# Nanobody design against a nuclear transport factor 2 family protein

The target is a nuclear transport factor 2 family protein from Nocardia terpenica.

Target sequence: MNTPLESPFTATLDIKDLLEDYFDVLYFHDLTLFDHVFHPAAVVYTVQDGVVAMRSADEYRQVLQSRRSPSSVRADRDDVILSIELLSPESATARTRVCLFGVFVEEYLTVLLTGGRWTVMTKLYHPCRGVYDPKFAATG

Starting nanobody, numbered sequentially along the chain: QVQLVESGGGLVQVGGSLRLSCVVSGSSFNMGFIGWYRQAPGKRREMVADIYPDGFTDYAGSVKGRFTISRDNAKKTSYLQMNNVKPEDTGVYYCRLDLFIDYWGQGTQVTVSS

Predicted starting complex, target first:
């Protein structure tokens, strides 16, 4: 049975729901939810000290498993969806910002719809020192 | 190039105290998790203490209540205060900066004598 093509409005709402689950993965380190949010082929990457660094979804899952979650210490949450931009009915990008242990992290995510489910396929992130304010450059 | 330099190791009497330092040269210190690990001869390297970017700490059960990890983000330095040391605390102590790419120091020897 073919799933009806989602409208841009419905797709945006479904992606928003995915991103809320994504934020919960980061806050709780909920590994069962991780498996629903991240595609098995997903990659996480950044530039660290001039070098491209990458983790597979499985490697990133292991990082979350090995560390205490923000929830375990009742850390404050500051999760923000900055934008969602559809590329097609089945693909989009999202910009987000989170605060993890006092470090703001800006993120570009790509998300894909396969088998009736939106998942995160790539995560590019950049940690910012201190509170990020677009009017003023943040320094650590 | 990121470098981690441990210092403060040496000989200490059972029940005594020692303070280890790890100075990090690089731009990523404030965003990283800092860990102290130790390795006794013939044993695996084990976690001793971790400190998160916002100051949250976690300890191995064997050192809880005796060791204190701290960090000074302005000086890009982590400290491991070792109090009431025991013979089993003997080993090489390593500092780890846990980022996307992990960095390790060269280690500093701690020897606890009776």
């Amino acid at each position: 049975m073919n799933t009806p093509l989602e409208s841009p409005f419905t797709a945006t709402l479904d992606i928003k729901d995915l991103l809320e689950d994504y934020f919960d993965v980061l806050y709780f380190h909920d590994l069962t939810l991780f498996d629903h949010v991240f595609h098995p082929a997903a990659v996480v990457y950044t530039v660290q000290d001039g070098v491209v660094a990458m983790r597979s979804a499985d490697e990133y899952r292991q990082v979350l498993q090995s560390r205490r979650s923000p929830s375990s210490v009742r850390a404050d949450r500051d999760d923000v969806i900055l934008s969602i931009e559809l590329l097609s009915p089945e693909s989009a990008t999202a910009r987000t910002r989170v605060c993890l242990f006092g470090v703001f992290v800006e993120e570009y995510l790509t998300v894909l719809l396969t088998g009736g489910r939106w998942t995160v396929m790539t995560k590019l992130y950049h940690p910012c020192r201190g509170v990020y304010d677009p009017k003023f450059a943040a320094t650590g | 190039q990121v470098q981690l330099v441990e210092s403060g190791g040496g000989l200490v009497q059972v029940g005594g105290s020692l303070r280890l330092s790890c100075v990090v040269s690089g731009s990523s210190f404030n965003m990283g998790f800092i860990g102290w690990y130790r390795q006794a001869p013939g044993k695996r390297r084990e976690m001793v203490a971790d400190i998160y970017p916002d100051g949250f700490t976690d300890y191995a059960g064997s050192v809880k209540g005796r060791f204190t990890i701290s960090r000074d983000n302005a000086k890009k330095t982590s400290y491991l205060q070792m109090n009431n040391v025991k013979p089993e605390d003997t080993g090489v102590y390593y500092c780890r900066l846990d980022l996307f790419i992990d960095y390790w120091g060269q280690g500093t020897q701690v020897t606890v004598s009776s």

All structures and binding effects described here are computed predictions, not experimental measurements.

## Step 1: S27M/D54N/D58I/Y103D

S27M/D54N/D58I/Y103D is a poorer predicted binder than the starting design, our reference. In the reference, binder S27 hydrogen-bonds to target D49, and binder Y103 to target Q48 and D49. Binder D54 makes a backbone hydrogen bond with target F101, while binder D58 forms a salt bridge with target R68. The variant cannot be placed reliably. An aspartate beside target D49 may be repelled, but the four changes cannot be separated.

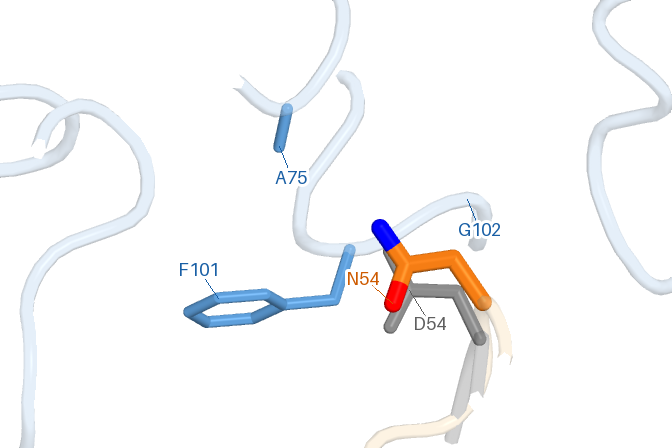
D54N near target A75, F101 and G102, with the old side chain gray, the new one orange and target residues blue. These views use one predicted model apiece and draw its polar contacts as dashes; only those that persist from model to model count as bonds in the text.

## Step 2: F100S/Y103T

With F100S/Y103T, predicted affinity is lower, and the binding mode is uncertain. Binder F100 in CDR3 normally lies against target V44, Y45, T46, A53, M54, R55 and Y125, with backbone hydrogen bonds to Q48 and R55. Serine probably leaves this largely nonpolar site underfilled, and threonine lacks the reach of binder Y103.

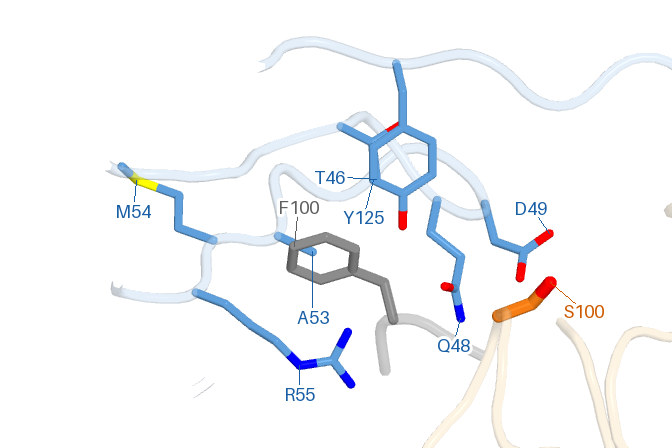
F100S overlaid on the reference pose, with target T46, Q48, A53, M54, R55 and Y125.

## Step 3: S27G/F33I/F56L/Y103F

S27G/F33I/F56L/Y103F scores about level with the reference, which stays. Without hydroxyls, binder G27 and F103 only graze target D49 and Q48, respectively. Binder I33 loses the phenylalanine's contacts with target R67 and F101, and binder L56 keeps target V73 but lets go of R68. The contacts do not explain why these losses cost so little.

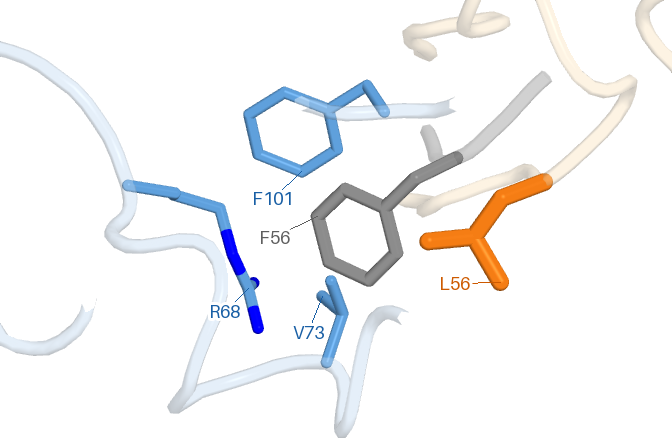
F56L with target R68, V73 and F101.

## Step 4: N30S/M31F/Y52D/F56Y

N30S/M31F/Y52D/F56Y is expected to be a weaker binder, and it has no dependable placement. In the reference, binder N30 is peripheral and M31 rests against target P127 and R129. Binder Y52 in CDR2 contacts target R68 and F101 and hydrogen-bonds to the R68 backbone. Putting a charge beside the target F101 ring may be costly, although that change is not isolated.

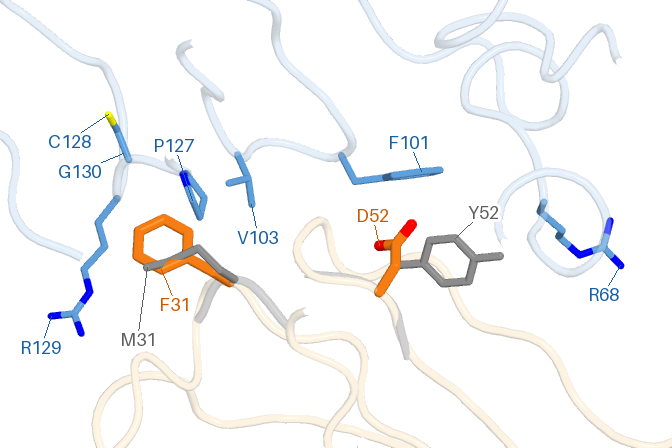
M31F and Y52D overlaid on the reference pose, with target R68, F101, V103, P127 and R129.

## Step 5: S27Y/S28K/F33H/Y103F

S27Y/S28K/F33H/Y103F scores below the reference, with no trustworthy pose. It removes the hydroxyls of binder S27, S28 and Y103 from their places around target D49, and makes binder position 33, beside target R67 and F101, more polar. Y103F was tolerated in step 3, so the CDR1 changes, or the combination, are likelier causes.

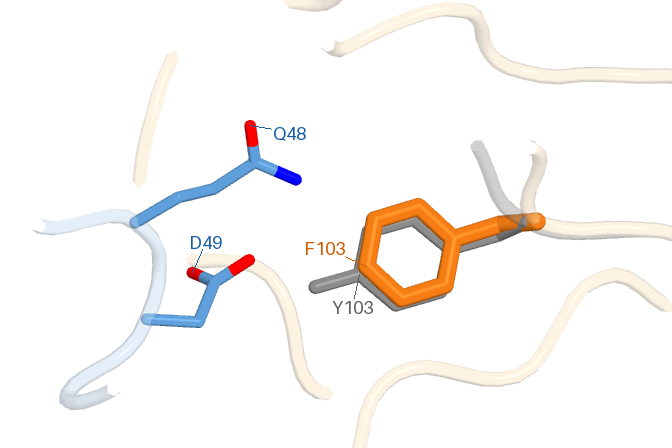
Y103F overlaid on the reference pose, with target Q48 and D49.

## Step 6: Y52A/D54F/L99G/F100I

Predicted affinity is essentially unchanged with Y52A/D54F/L99G/F100I, and it is not adopted. Binder A52 keeps target F101 but loses R68, while binder F54 trades the backbone bond to target F101 for contacts with G102 and V103. Binder G99 gains a backbone bond to target R55. Binder I100 still meets target A53, M54, R55 and Y125, though no longer V44, Y45 or T46.

Elsewhere, binder F56 reaches target F101, binder T57 bonds through its backbone to target R68, and binder Y103 loses its bond to target Q48. Gains and losses seem to cancel.

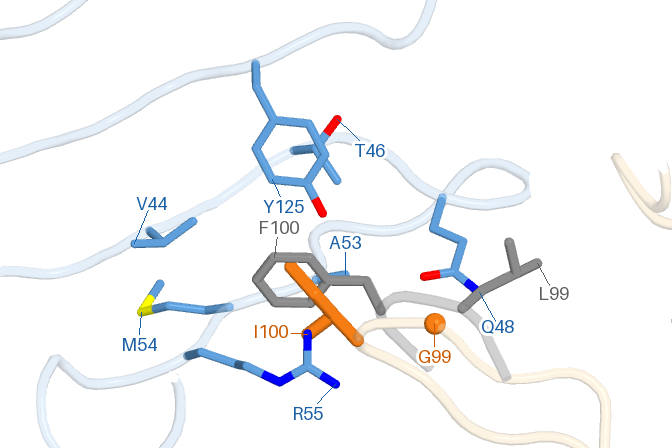
F100I and L99G with target V44, T46, Q48, A53, M54, R55 and Y125.

## Step 7: D58E/I101L

D58E/I101L is a comparable predicted binder, so the reference stands. Binder E58 preserves the salt bridge with target R68. Binder L101, like the isoleucine, lies against target Q48 and A53 and makes a backbone hydrogen bond to Q48. Both changes conserve chemistry and contacts.

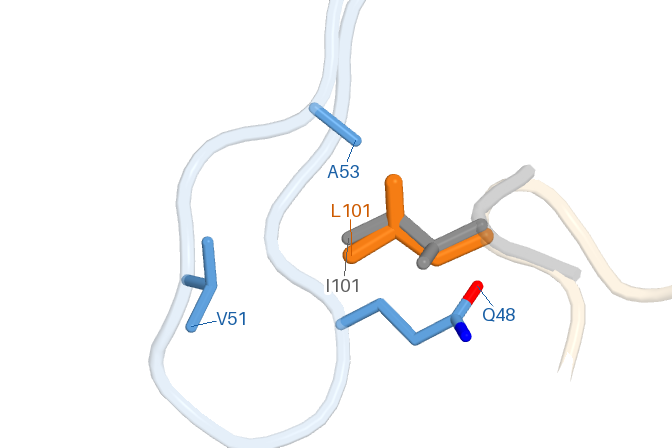
I101L with target Q48, V51 and A53.

## Step 8: N30S/F56Y

N30S/F56Y scores much like the reference and is set aside. Binder position 30 remains marginal, just brushing target R129. Binder Y56 keeps the ring contacts with target R68 and V73 and adds a hydrogen bond to R68, which may do little more than replace one to water. Since this pair is tolerated, suspicion for step 4 shifts to its other changes, singly or combined.

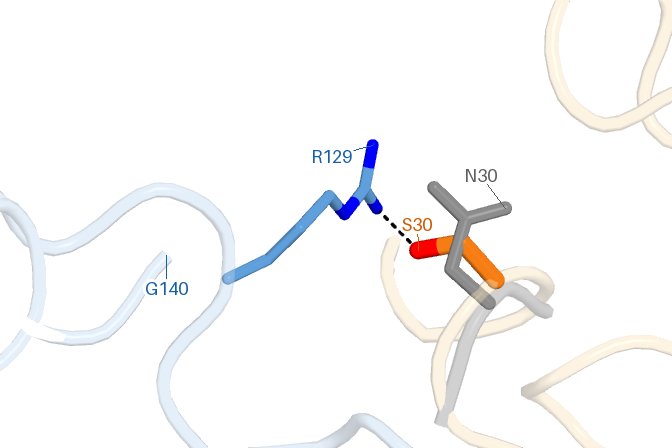
N30S with target R129 and G140.

## Step 9: S27Q/F100W

S27Q/F100W leaves predicted affinity about where it was, and the reference is retained. Binder Q27 bonds to target D49 through the backbone. Binder W100 occupies the phenylalanine's site with the same backbone bonds, gaining target Y60 while losing Y45 and M54. Binder Y103 loses its bond to target Q48. The site apparently accepts a larger ring without an evident benefit.

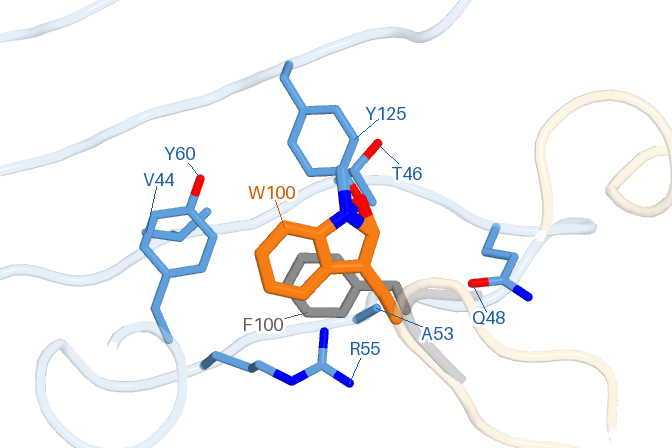
F100W with target V44, T46, Q48, A53, R55, Y60 and Y125.

## Step 10: S27G/I101N

S27G/I101N is a poorer predicted binder, and its position on the target is unresolved. S27G removes a hydrogen bond to target D49, but that was tolerated in step 3. This points toward I101N, which puts a polar amide where an aliphatic side chain covered target Q48 and A53.

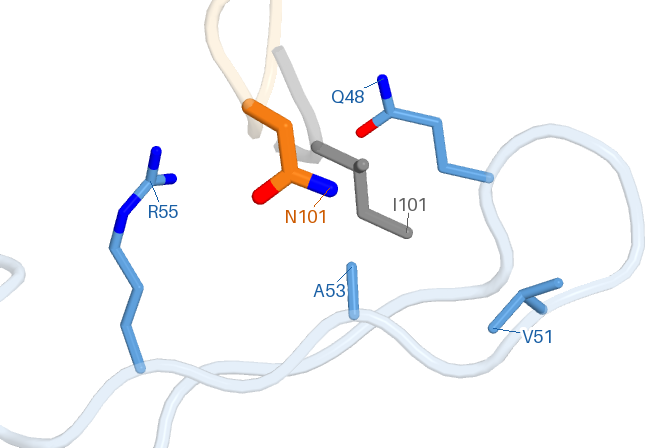
I101N with target Q48, V51, A53 and R55.

## Step 11: F33M/F100G

Predicted affinity is lower for F33M/F100G, which settles into no convincing pose. Binder position 33 loses its ring beside target R67 and F101, though isoleucine was accepted there. Glycine at binder position 100 is the likelier problem, since it would empty the site by target V44, A53 and Y125 and loosen the loop. So far, only sizeable hydrophobic residues have been tolerated there.

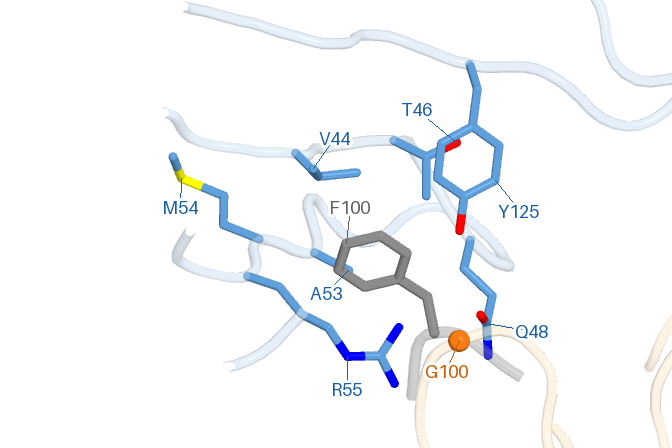
F100G overlaid on the reference pose, with target V44, T46, A53, M54, R55 and Y125.

## Step 12: Y52W/D58N/D98K/Y103W

Y52W/D58N/D98K/Y103W scores below the reference and cannot be modelled with assurance. Binder D58 and D98 had formed salt bridges with target R68 and R67, respectively. One charge is now neutralized and the other reversed, plausibly repelling the arginines. Tryptophans replacing binder Y52 and Y103 may also crowd their sites, so the cause remains open.

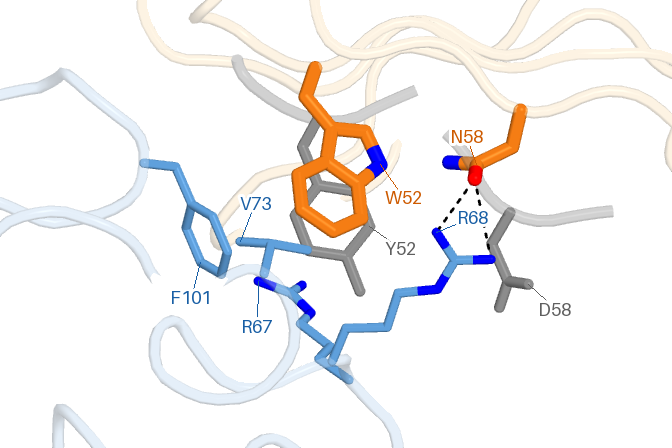
Y52W and D58N with target R67, R68, V73 and F101.

## Step 13: S28K/M31W/F33M/L99Y

S28K/M31W/F33M/L99Y is expected to be a weaker binder, with an uncertain pose. It replaces the binder serine bonded to target D49 and the ring beside target R67 and F101. It also enlarges binder M31, by target P127 and R129, and binder L99, by target Q48. S28K and F33M each appeared in an earlier setback, but never alone, and the contacts identify no single cause.

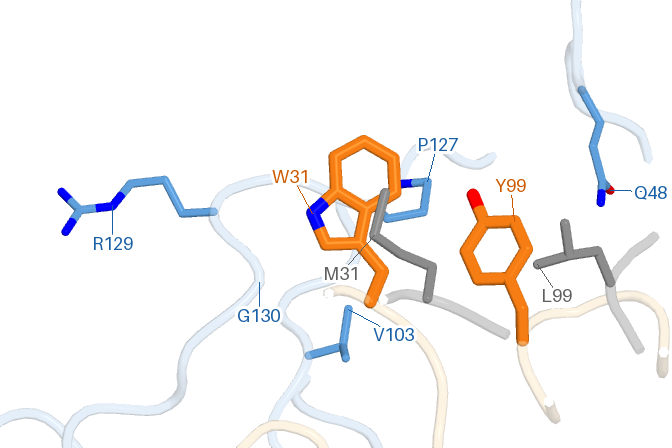
M31W and L99Y with target Q48, V103, P127 and R129.

## Step 14: D54N/L99W

D54N/L99W is a better predicted binder and becomes the reference. Binder L99 touched only target Q48, whereas W99 also reaches V105, Y125 and P127 and makes a backbone hydrogen bond to R67. Binder N54 retains the aspartate's interactions with target F101, which binder P53 now touches too. Binder M31 loses target R129, and binder Y103 loses its bond to target Q48.

The broad indole covering nonpolar surface is the likeliest source of the gain, although removing the charge at binder position 54 may contribute.

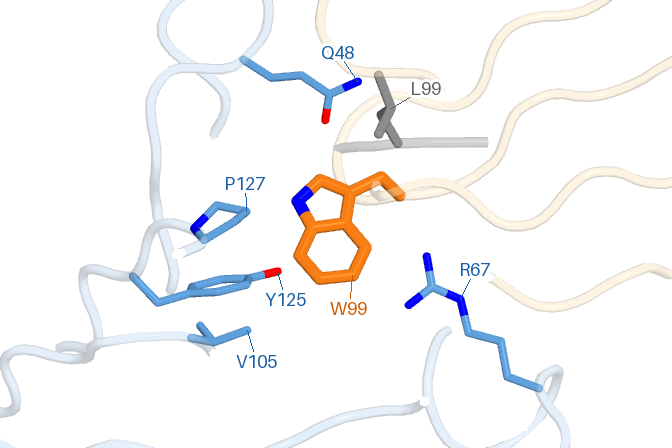
L99W with target Q48, R67, V105, Y125 and P127.

## Step 15: M31F/G32Y

M31F/G32Y scores above the new reference, and both changes are carried forward. Binder F31 keeps target P127 and adds V103, a nonpolar pair well suited to a phenyl ring. Binder G32 had no lasting contact, but Y32 hydrogen-bonds to target Q48 and D49. Binder Y103 also recovers its bond to target Q48. Either change could account for the gain. M31F is evidently acceptable here, which makes Y52D the main suspect in step 4.

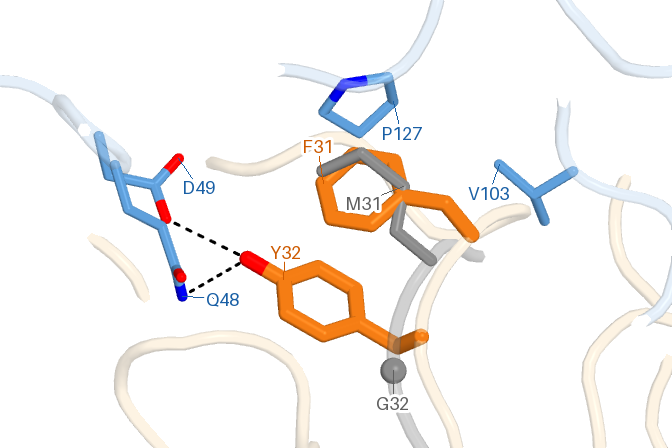
M31F and G32Y with target Q48, D49, V103 and P127.

## Step 16: S27T/Y52A/D58W/I101L

With S27T/Y52A/D58W/I101L, predicted affinity is higher, and this design takes over as the reference. Binder T27 keeps the hydrogen bond to target D49, and binder L101 preserves the contacts with target Q48, V51 and A53.

The larger rearrangement is in CDR2. Binder A52 touches only target F101, while binder W58 gives up the aspartate's salt bridge and spreads across target R68, V73 and F101. Binder D50 now supplies a salt bridge to target R68. Binder F56 exchanges target R68 for A75 and F101, while binder P53 loses target F101 and binder W99 loses target V105. Shrinking position 52 may make room for the indole, adding nonpolar contact while the arginine stays paired, but the changes are not tested separately.

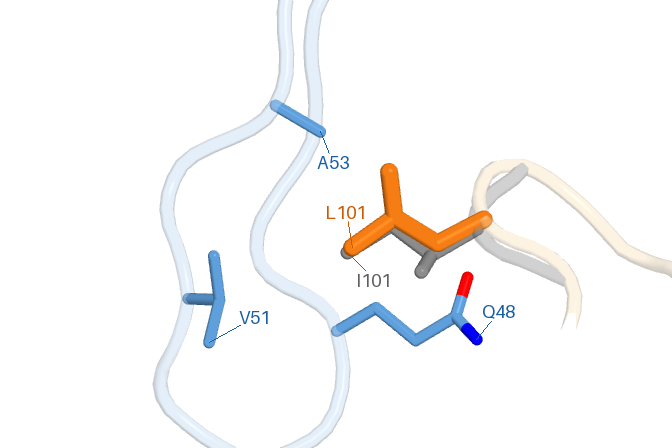
I101L with target Q48, V51 and A53.

## Step 17: F33R/L101Q

F33R/L101Q is expected to be a far weaker binder, has no reliable placement and is discarded. Binder F33 lay against target F101, and arginine would bring positive charge to a region near target R67 and R68. Glutamine at binder position 101 puts an amide against target V51 and A53, echoing the asparagine of step 10. Both changes plausibly hurt.

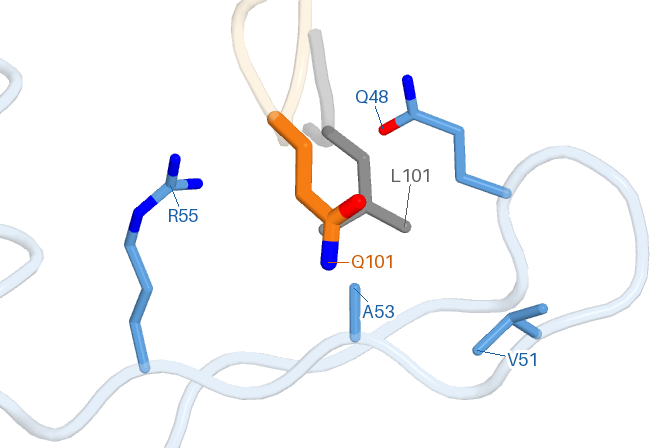
L101Q with target Q48, V51, A53 and R55.

## The resulting design

The best design is that of step 16, which carries S27T/M31F/G32Y/Y52A/D54N/D58W/L99W/I101L. Its predicted affinity is far higher than that of the start, and its interface is modelled with confidence.

Final sequence: QVQLVESGGGLVQVGGSLRLSCVVSGTSFNFYFIGWYRQAPGKRREMVADIAPNGFTWYAGSVKGRFTISRDNAKKTSYLQMNNVKPEDTGVYYCRLDWFLDYWGQGTQVTVSS

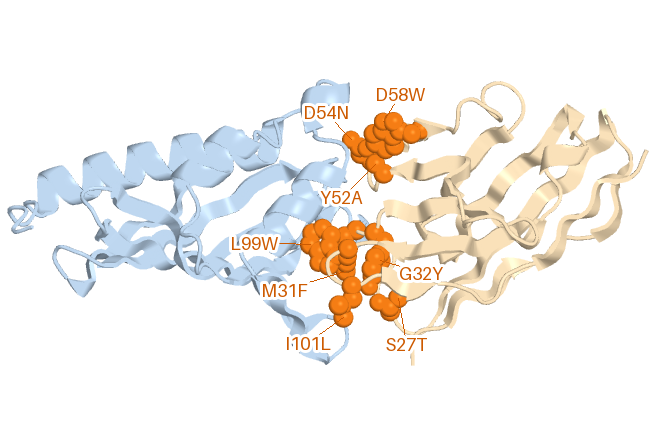
The whole final complex, with the target pale blue, the binder pale orange and side chains that differ from the start as orange spheres.

## What this target wants from a binder

The predictions favor a hydrophobic CDR3 whose backbone bonds to target Q48, R55 and R67. Binder position 100 suits phenylalanine or another sizeable hydrophobic residue against target V44, A53 and Y125. Position 99 favors tryptophan over target Y125 and P127, and position 101 suits leucine or isoleucine beside target V51 and A53.

Around target F101 and V73, the favored arrangement has binder F33, F56 and W58, a small residue at 52, and a backbone bond from 54. Binder F31 covers target V103 and P127. Hydroxyls at binder 27, 32 and 103 suit the polar edge at target Q48 and D49, although those at 27 and 103 can be spared in some contexts. Binder D50 and D98 pair with target R68 and R67.

The predictions argue against glycine or serine at binder 100, amides at 101, aspartate at 52 and positive charge at 33 or 98. Each was tried alongside other changes, so these warnings are inferences, best supported where the pattern recurs at positions 100 and 101.